The target was chloramphenicol acetyltransferase from an Acidobacteriota bacterium.

Target sequence: MLTLSLARSLPPAPMCGKMQVMAYQRINLDTWPRRPHFDLFDKMAHPWLDICCSVDATSAWAICRTPNGPSFSAASLFLAIGAVNSVEQLRMRIRDNEVIVHDKVHVGSTILRDDETFGFGFITASEDFQVFAAAYAVEFDRIRIQKAELVDRDNDDVIHFSVVPWLSFTGIGHPRDRNSLYSVPKIVIGKCHLQESRWKIPVALSAHHGLVDGLHAARFFDHLQQRLDQAATLLAS

Starting nanobody, numbered sequentially along its chain, as is the target: QVQLQESGGGLVQAGGSLRLSCAASGSDFDLLFLTWYRQAPGKQREWVATMVDDTLKLYASSVEGRFTLSRDNAKNTVYLQMNSLKPEDTAVYYCNLPTEDDDYWGQGTQVTVSS

All structures and changes in binding described here were computed, and none has been checked by experiment.

The first mutant combined two nanobody mutations, Phe29 to Ala in CDR1 and Glu100 to Phe in CDR3. Phe29 had only grazed the target's Ser197, whereas Glu100 had packed against its His193, Leu194 and Trp199 and hydrogen-bonded to the Leu194 backbone. Computed binding went down sharply, and the mutant could not be placed reliably on the target. A phenyl ring cannot make that hydrogen bond, but either mutation might have been responsible.

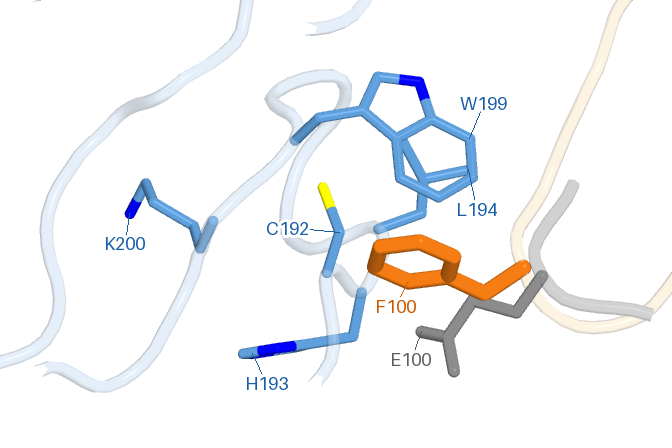
Glu100 to Phe, overlaid on the parent's pose near target His193, Leu194 and Trp199, with the old side chain gray, the new one orange and target residues blue. In every panel, a dashed line is a polar contact in that particular model; the text goes by what most predictions agree on, which may be fewer bonds.

In CDR2, Leu58 was changed to Tyr. The leucine had rested against Ala62, Ile63 and Thr66 on a target helix and the loop following it. Computed binding fell steeply, with no dependable model of the complex. The longer, rigid ring probably did not fit where the leucine had lain.

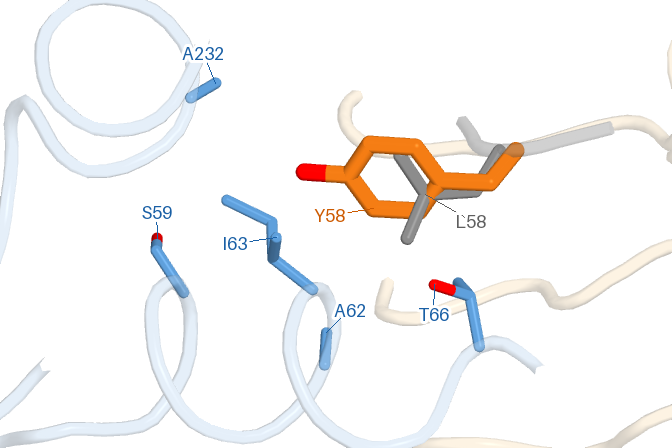
Leu58 to Tyr, beside target Ala62, Ile63 and Thr66.

The next mutation was Phe33 to Ala, at a CDR1 position that had contacted the target's Thr58, Trp61, Ala62 and Trp199. Computed binding went up substantially, and this mutant became the parent sequence. Ala33 retained only the contact with Trp61, but the neighboring nanobody residue Leu32 now reached Thr58 and Trp199. The ring may have crowded the interface despite its many contacts, so that removing it let the loop settle.

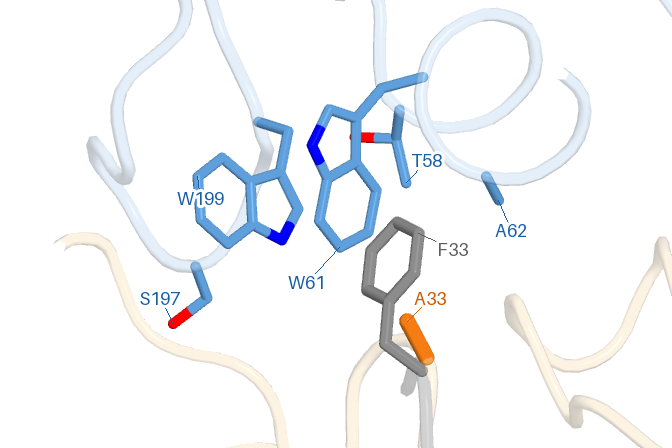
Phe33 to Ala, among target Thr58, Trp61, Ala62 and Trp199.

Pro98, a CDR3 residue lying against the target's Trp61, was changed to Leu. The result was a large drop in computed binding, and no convincing pose emerged. Proline both restricts the backbone and stacks compactly on aromatic rings, and leucine may have failed in either role.

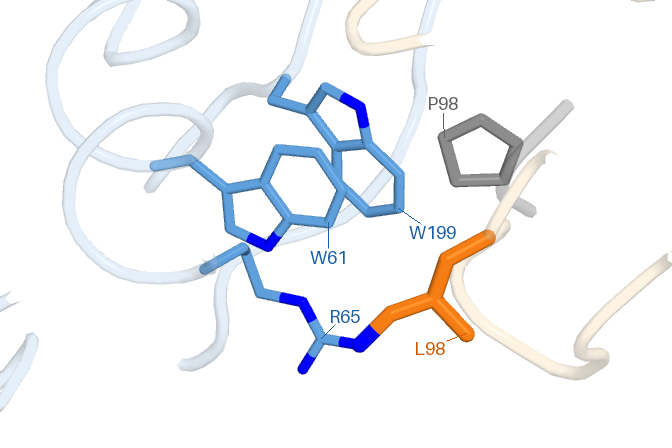
Pro98 to Leu, near target Trp61, Arg65 and Trp199.

Another mutant changed Leu32 to Thr in CDR1, where the leucine had packed against the target's Thr58, Arg198 and Trp199. Computed binding went up, and Thr32 joined Ala33 in the parent sequence. The threonine gave up those contacts and hydrogen-bonded to the backbone of target Ser197. A small polar side chain seemed to suit this loop edge, where a backbone group was available as a partner.

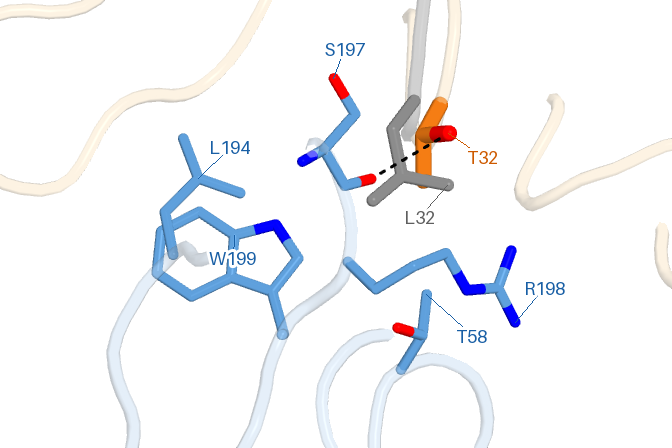
Leu32 to Thr, with target Thr58, Ser197, Arg198 and Trp199.

The mutation Thr99 to Gly removed a CDR3 side chain that had only brushed the target's Leu194 and Trp199. Computed binding stayed about level, and the parent sequence was kept. Gly99 still lay lightly against Trp199; elsewhere, the nanobody's Pro98 gained a contact with target Arg65 while its Leu58 lost one with Ala62. The threonine side chain apparently contributed little.

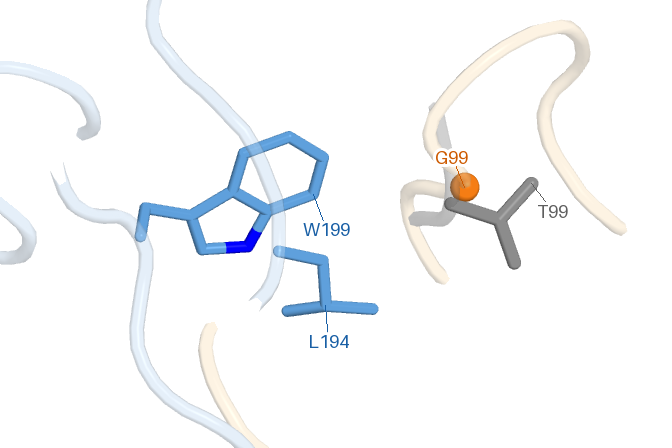
Thr99 to Gly, near target Leu194 and Trp199.

Glu100, still hydrogen-bonded to the target's Leu194 backbone and packed against His193, Leu194 and Trp199, was next changed to Arg. Computed binding went down a long way, and the complex could not be modeled with confidence. A glutamate carboxylate accepts hydrogen bonds, whereas the longer, positive arginine side chain donates them, which probably made it a poor substitute.

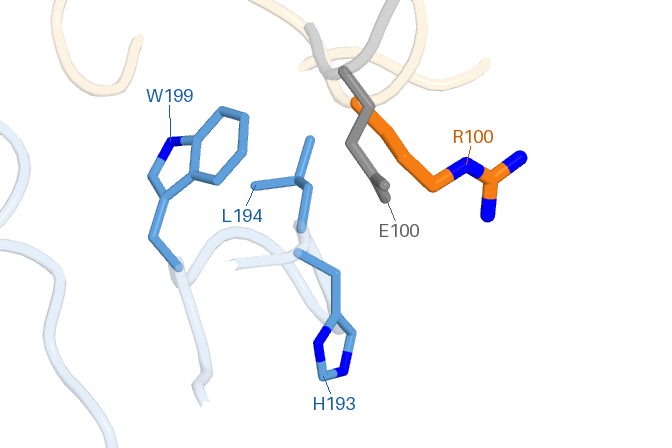
Glu100 to Arg, beside target His193, Leu194 and Trp199.

The mutation Pro98 to Lys again replaced the ring that rested on the target's Trp61. Computed binding decreased greatly. Lys98 touched both Trp61 and Arg65, but the salt bridge between the nanobody's Asp103 and target Arg65 disappeared. A positive charge beside the arginine may have disrupted that pair, although the earlier result with uncharged leucine suggested that losing proline was itself costly.

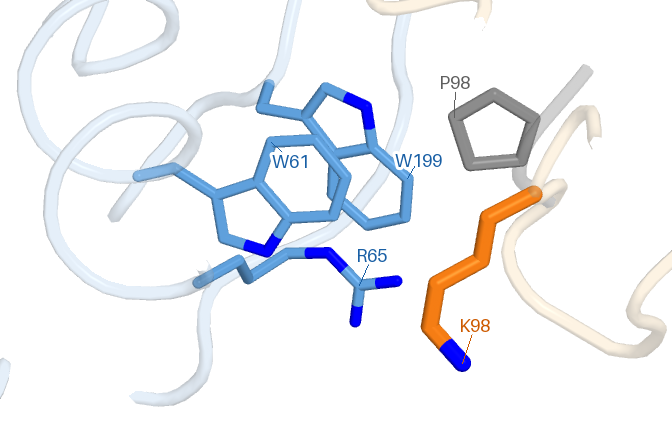
Pro98 to Lys, with target Trp61, Arg65 and Trp199.

Changing Glu100 to Met put an uncharged chain of similar length in place of the one that had bonded to the target's Leu194 backbone. Computed binding went down, though less than with arginine. Met100 preserved the packing against His193, Leu194 and Trp199 but lacked the hydrogen bond. The comparison suggested that shape supplied part of the glutamate's value and its carboxylate supplied more on top of that.

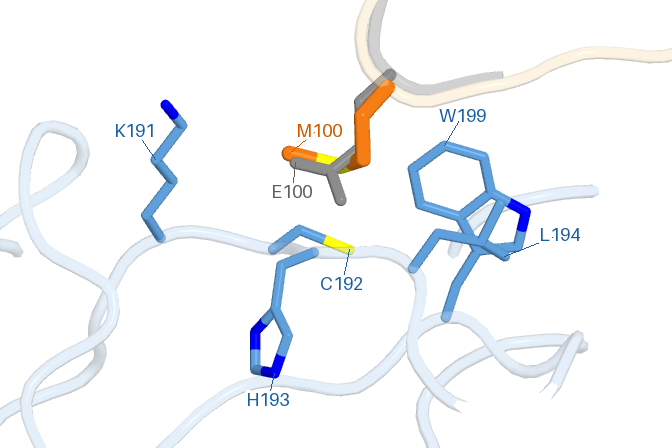
Glu100 to Met, against target His193, Leu194 and Trp199.

Two CDR1 mutations were then made together, Asp30 to Glu and Thr32 to Asn. Asp30 had packed against and hydrogen-bonded to the target's Ser197, while Thr32 had bonded to the same serine's backbone. Computed binding rose, and both mutations entered the parent sequence. Asn32 maintained the bond to the serine backbone, and Glu30 now bonded to Ser197 through its own main chain. This arrangement may have fitted the loop better, but the mutant could not show what each mutation contributed.

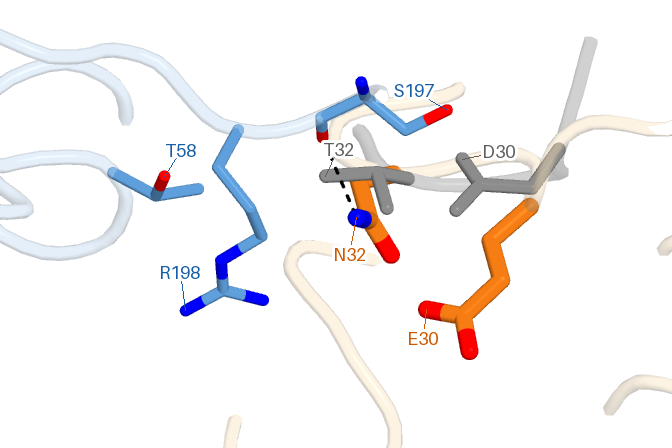
Asp30 to Glu and Thr32 to Asn, near target Thr58, Ser197 and Arg198.

A CDR3 mutant paired Pro98 to Met with Asp103 to Ile. In the parent sequence, Pro98 now touched the target's Trp61, Arg65 and Trp199, and Asp103 formed the salt bridge with Arg65. Computed binding dropped heavily, leaving no trustworthy pose. Losing the proline ring and losing the charged partner for Arg65 were both plausible causes, and their effects could not be separated.

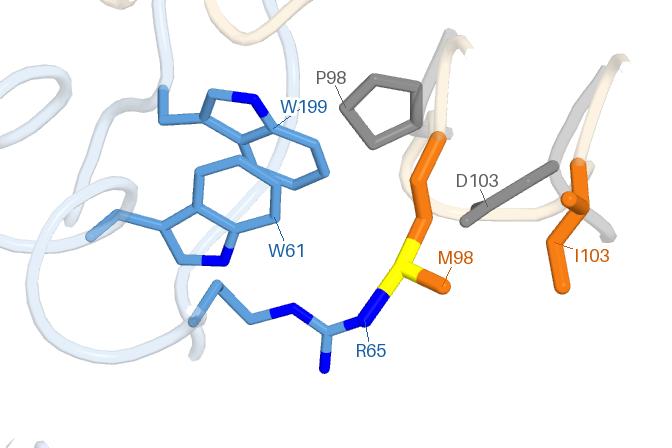
Pro98 to Met and Asp103 to Ile, near target Trp61, Arg65 and Trp199.

Asn32 to Ala was combined with Thr99 to Ile. Asn32 had hydrogen-bonded to the target's Ser197 backbone, and Thr99 had made only glancing contact with Leu194 and Trp199. Computed binding went down markedly. Ala32 lost the bond, and Ile99 packed on Leu194 while the adjacent Glu100 lost its contacts with target His193 and Trp199. The nanobody's Asp101 gained a salt bridge with Lys191 and its Glu30 packed on Ser197, but these did not compensate. The missing bond, displacement of Glu100 by a bulkier neighbor, or both could have caused the decline.

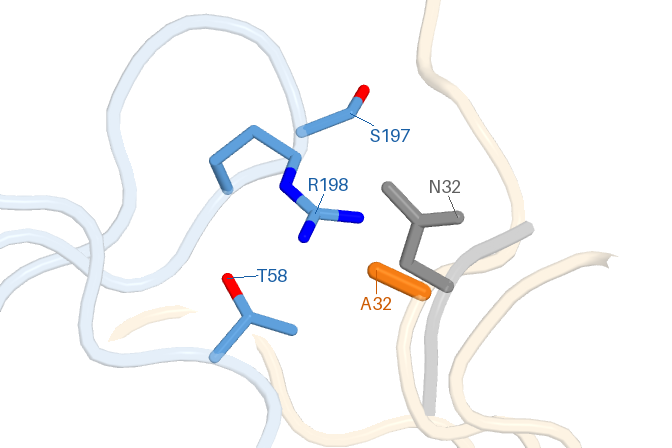
Asn32 to Ala, near target Thr58, Ser197 and Arg198.

In CDR2, Leu56 was changed to Glu at a position that had packed against the target's helical residues Ser59 and Ala232. A large fall in computed binding followed. Glu56 hydrogen-bonded to Ser59 but no longer packed on Ala232, and the nanobody's Glu30 lost its main-chain bond to Ser197. One new hydrogen bond probably could not repay the lost nonpolar contact and the cost of partly burying a charge.

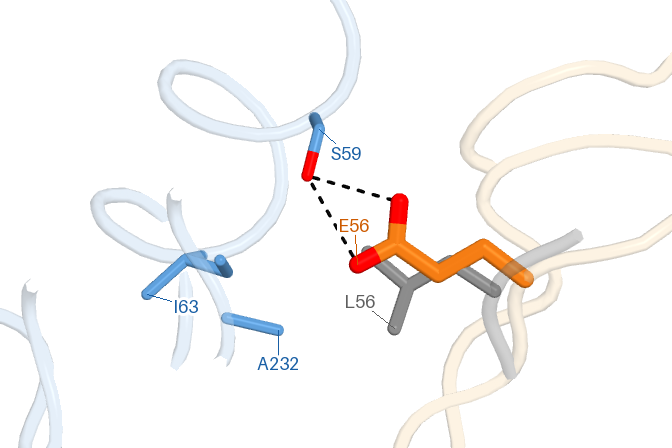
Leu56 to Glu, with target Ser59, Ile63 and Ala232.

The mutation Glu100 to Val shortened the side chain that had touched the target's His193, Leu194 and Trp199 and bonded to the Leu194 backbone. Computed binding went down strongly. Val100 reached only Trp199. Unlike methionine, the short, branched valine gave up most of the packing as well as the hydrogen bond, which likely explained its greater cost.

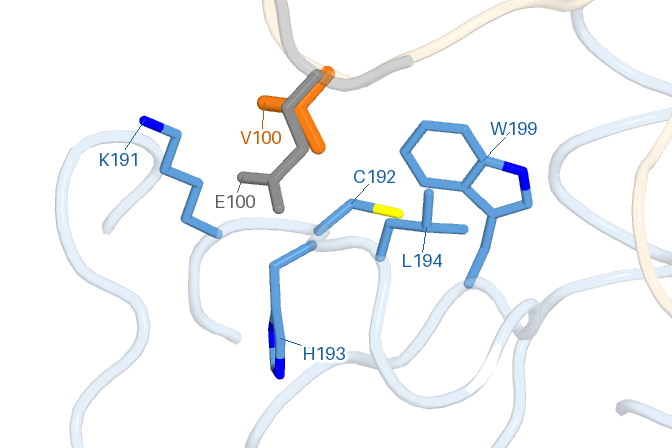
Glu100 to Val, near target His193, Leu194 and Trp199.

Glu30, whose main chain had bonded to the target's Ser197, was changed back to Asp, with Asn32 left in place. Computed binding fell considerably. Asp30 packed against the serine and hydrogen-bonded to it as before, but the main-chain bond was gone. The contacts alone did not explain so large a loss. The result did indicate that Asn32 had not produced the earlier gain by itself, and that its value depended on the residue at position 30.

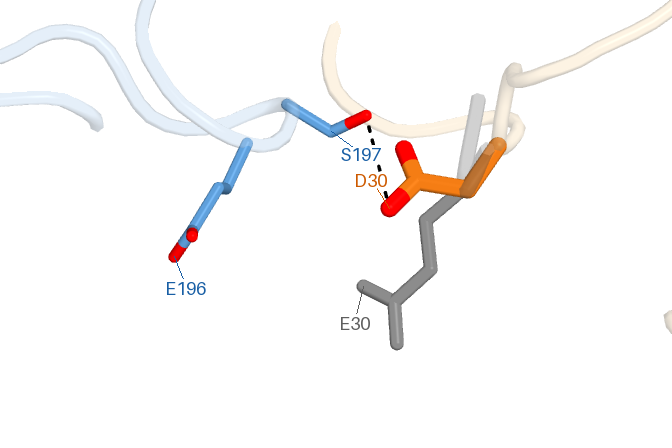
Glu30 to Asp, beside target Glu196 and Ser197.

A further CDR1 mutant combined Phe29 to Leu with Glu30 to Leu. Phe29 had lain at the fringe of the target's Ser197, and Glu30 had bonded to that serine through its main chain. Computed binding was essentially unchanged, so the parent sequence was retained. Leu29 made the same faint contact, and Leu30 kept the main-chain bond. Unless the two mutations offset each other, that bond probably mattered more than a negative charge at position 30.

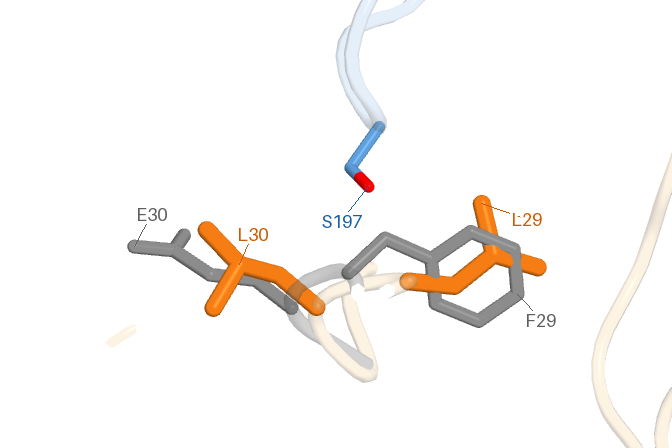
Phe29 to Leu and Glu30 to Leu, near target Ser197.

The best design overall carried Asp30 to Glu, Leu32 to Asn and Phe33 to Ala, all in CDR1. Its computed binding was far above that of the starting nanobody, and its interface was modeled with confidence.

Final sequence: QVQLQESGGGLVQAGGSLRLSCAASGSDFELNALTWYRQAPGKQREWVATMVDDTLKLYASSVEGRFTLSRDNAKNTVYLQMNSLKPEDTAVYYCNLPTEDDDYWGQGTQVTVSS

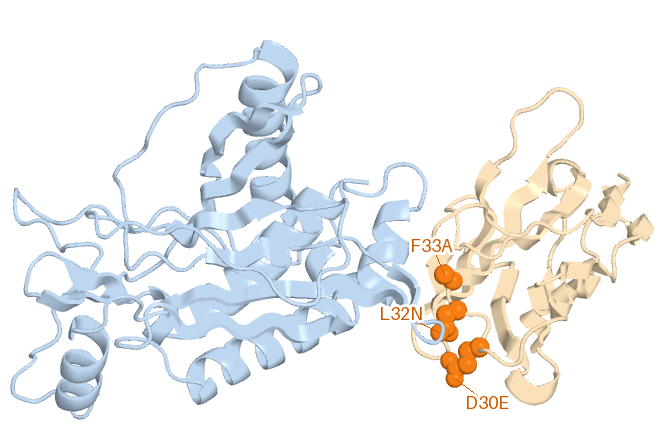
The final complex, with the target pale blue, the nanobody pale orange and the side chains that differ from the start shown as orange spheres.

For this target, the predictions favored a CDR1 with small Ala33 against target Trp61, a polar residue at position 32 bonded to the Ser197 backbone, and a residue at position 30 that bonded to Ser197 through its main chain. Glu served there, as did Leu alongside Leu29. In CDR2, they favored nonpolar Leu56 against the target's Ser59 and Ala232, and Leu58 against its Ala62 and Ile63. In CDR3, they favored compact Pro98 on Trp61, and Glu100 with both the reach to pack against His193, Leu194 and Trp199 and a carboxylate to bond to the Leu194 backbone.

The salt bridge from nanobody Asp103 to target Arg65 also appeared worth keeping, although that residue was never mutated alone. The modeled interface was completed by three untested nanobody residues: framework Trp47 on the target's Thr66 and Pro67, Val52 on Thr58 and Ala62, and Asp53 paired with Arg198. The predictions weighed against aromatic bulk at nanobody positions 33 and 58, a negative charge at 56, Asp30 together with Asn32, and every replacement tried for Pro98 or Glu100.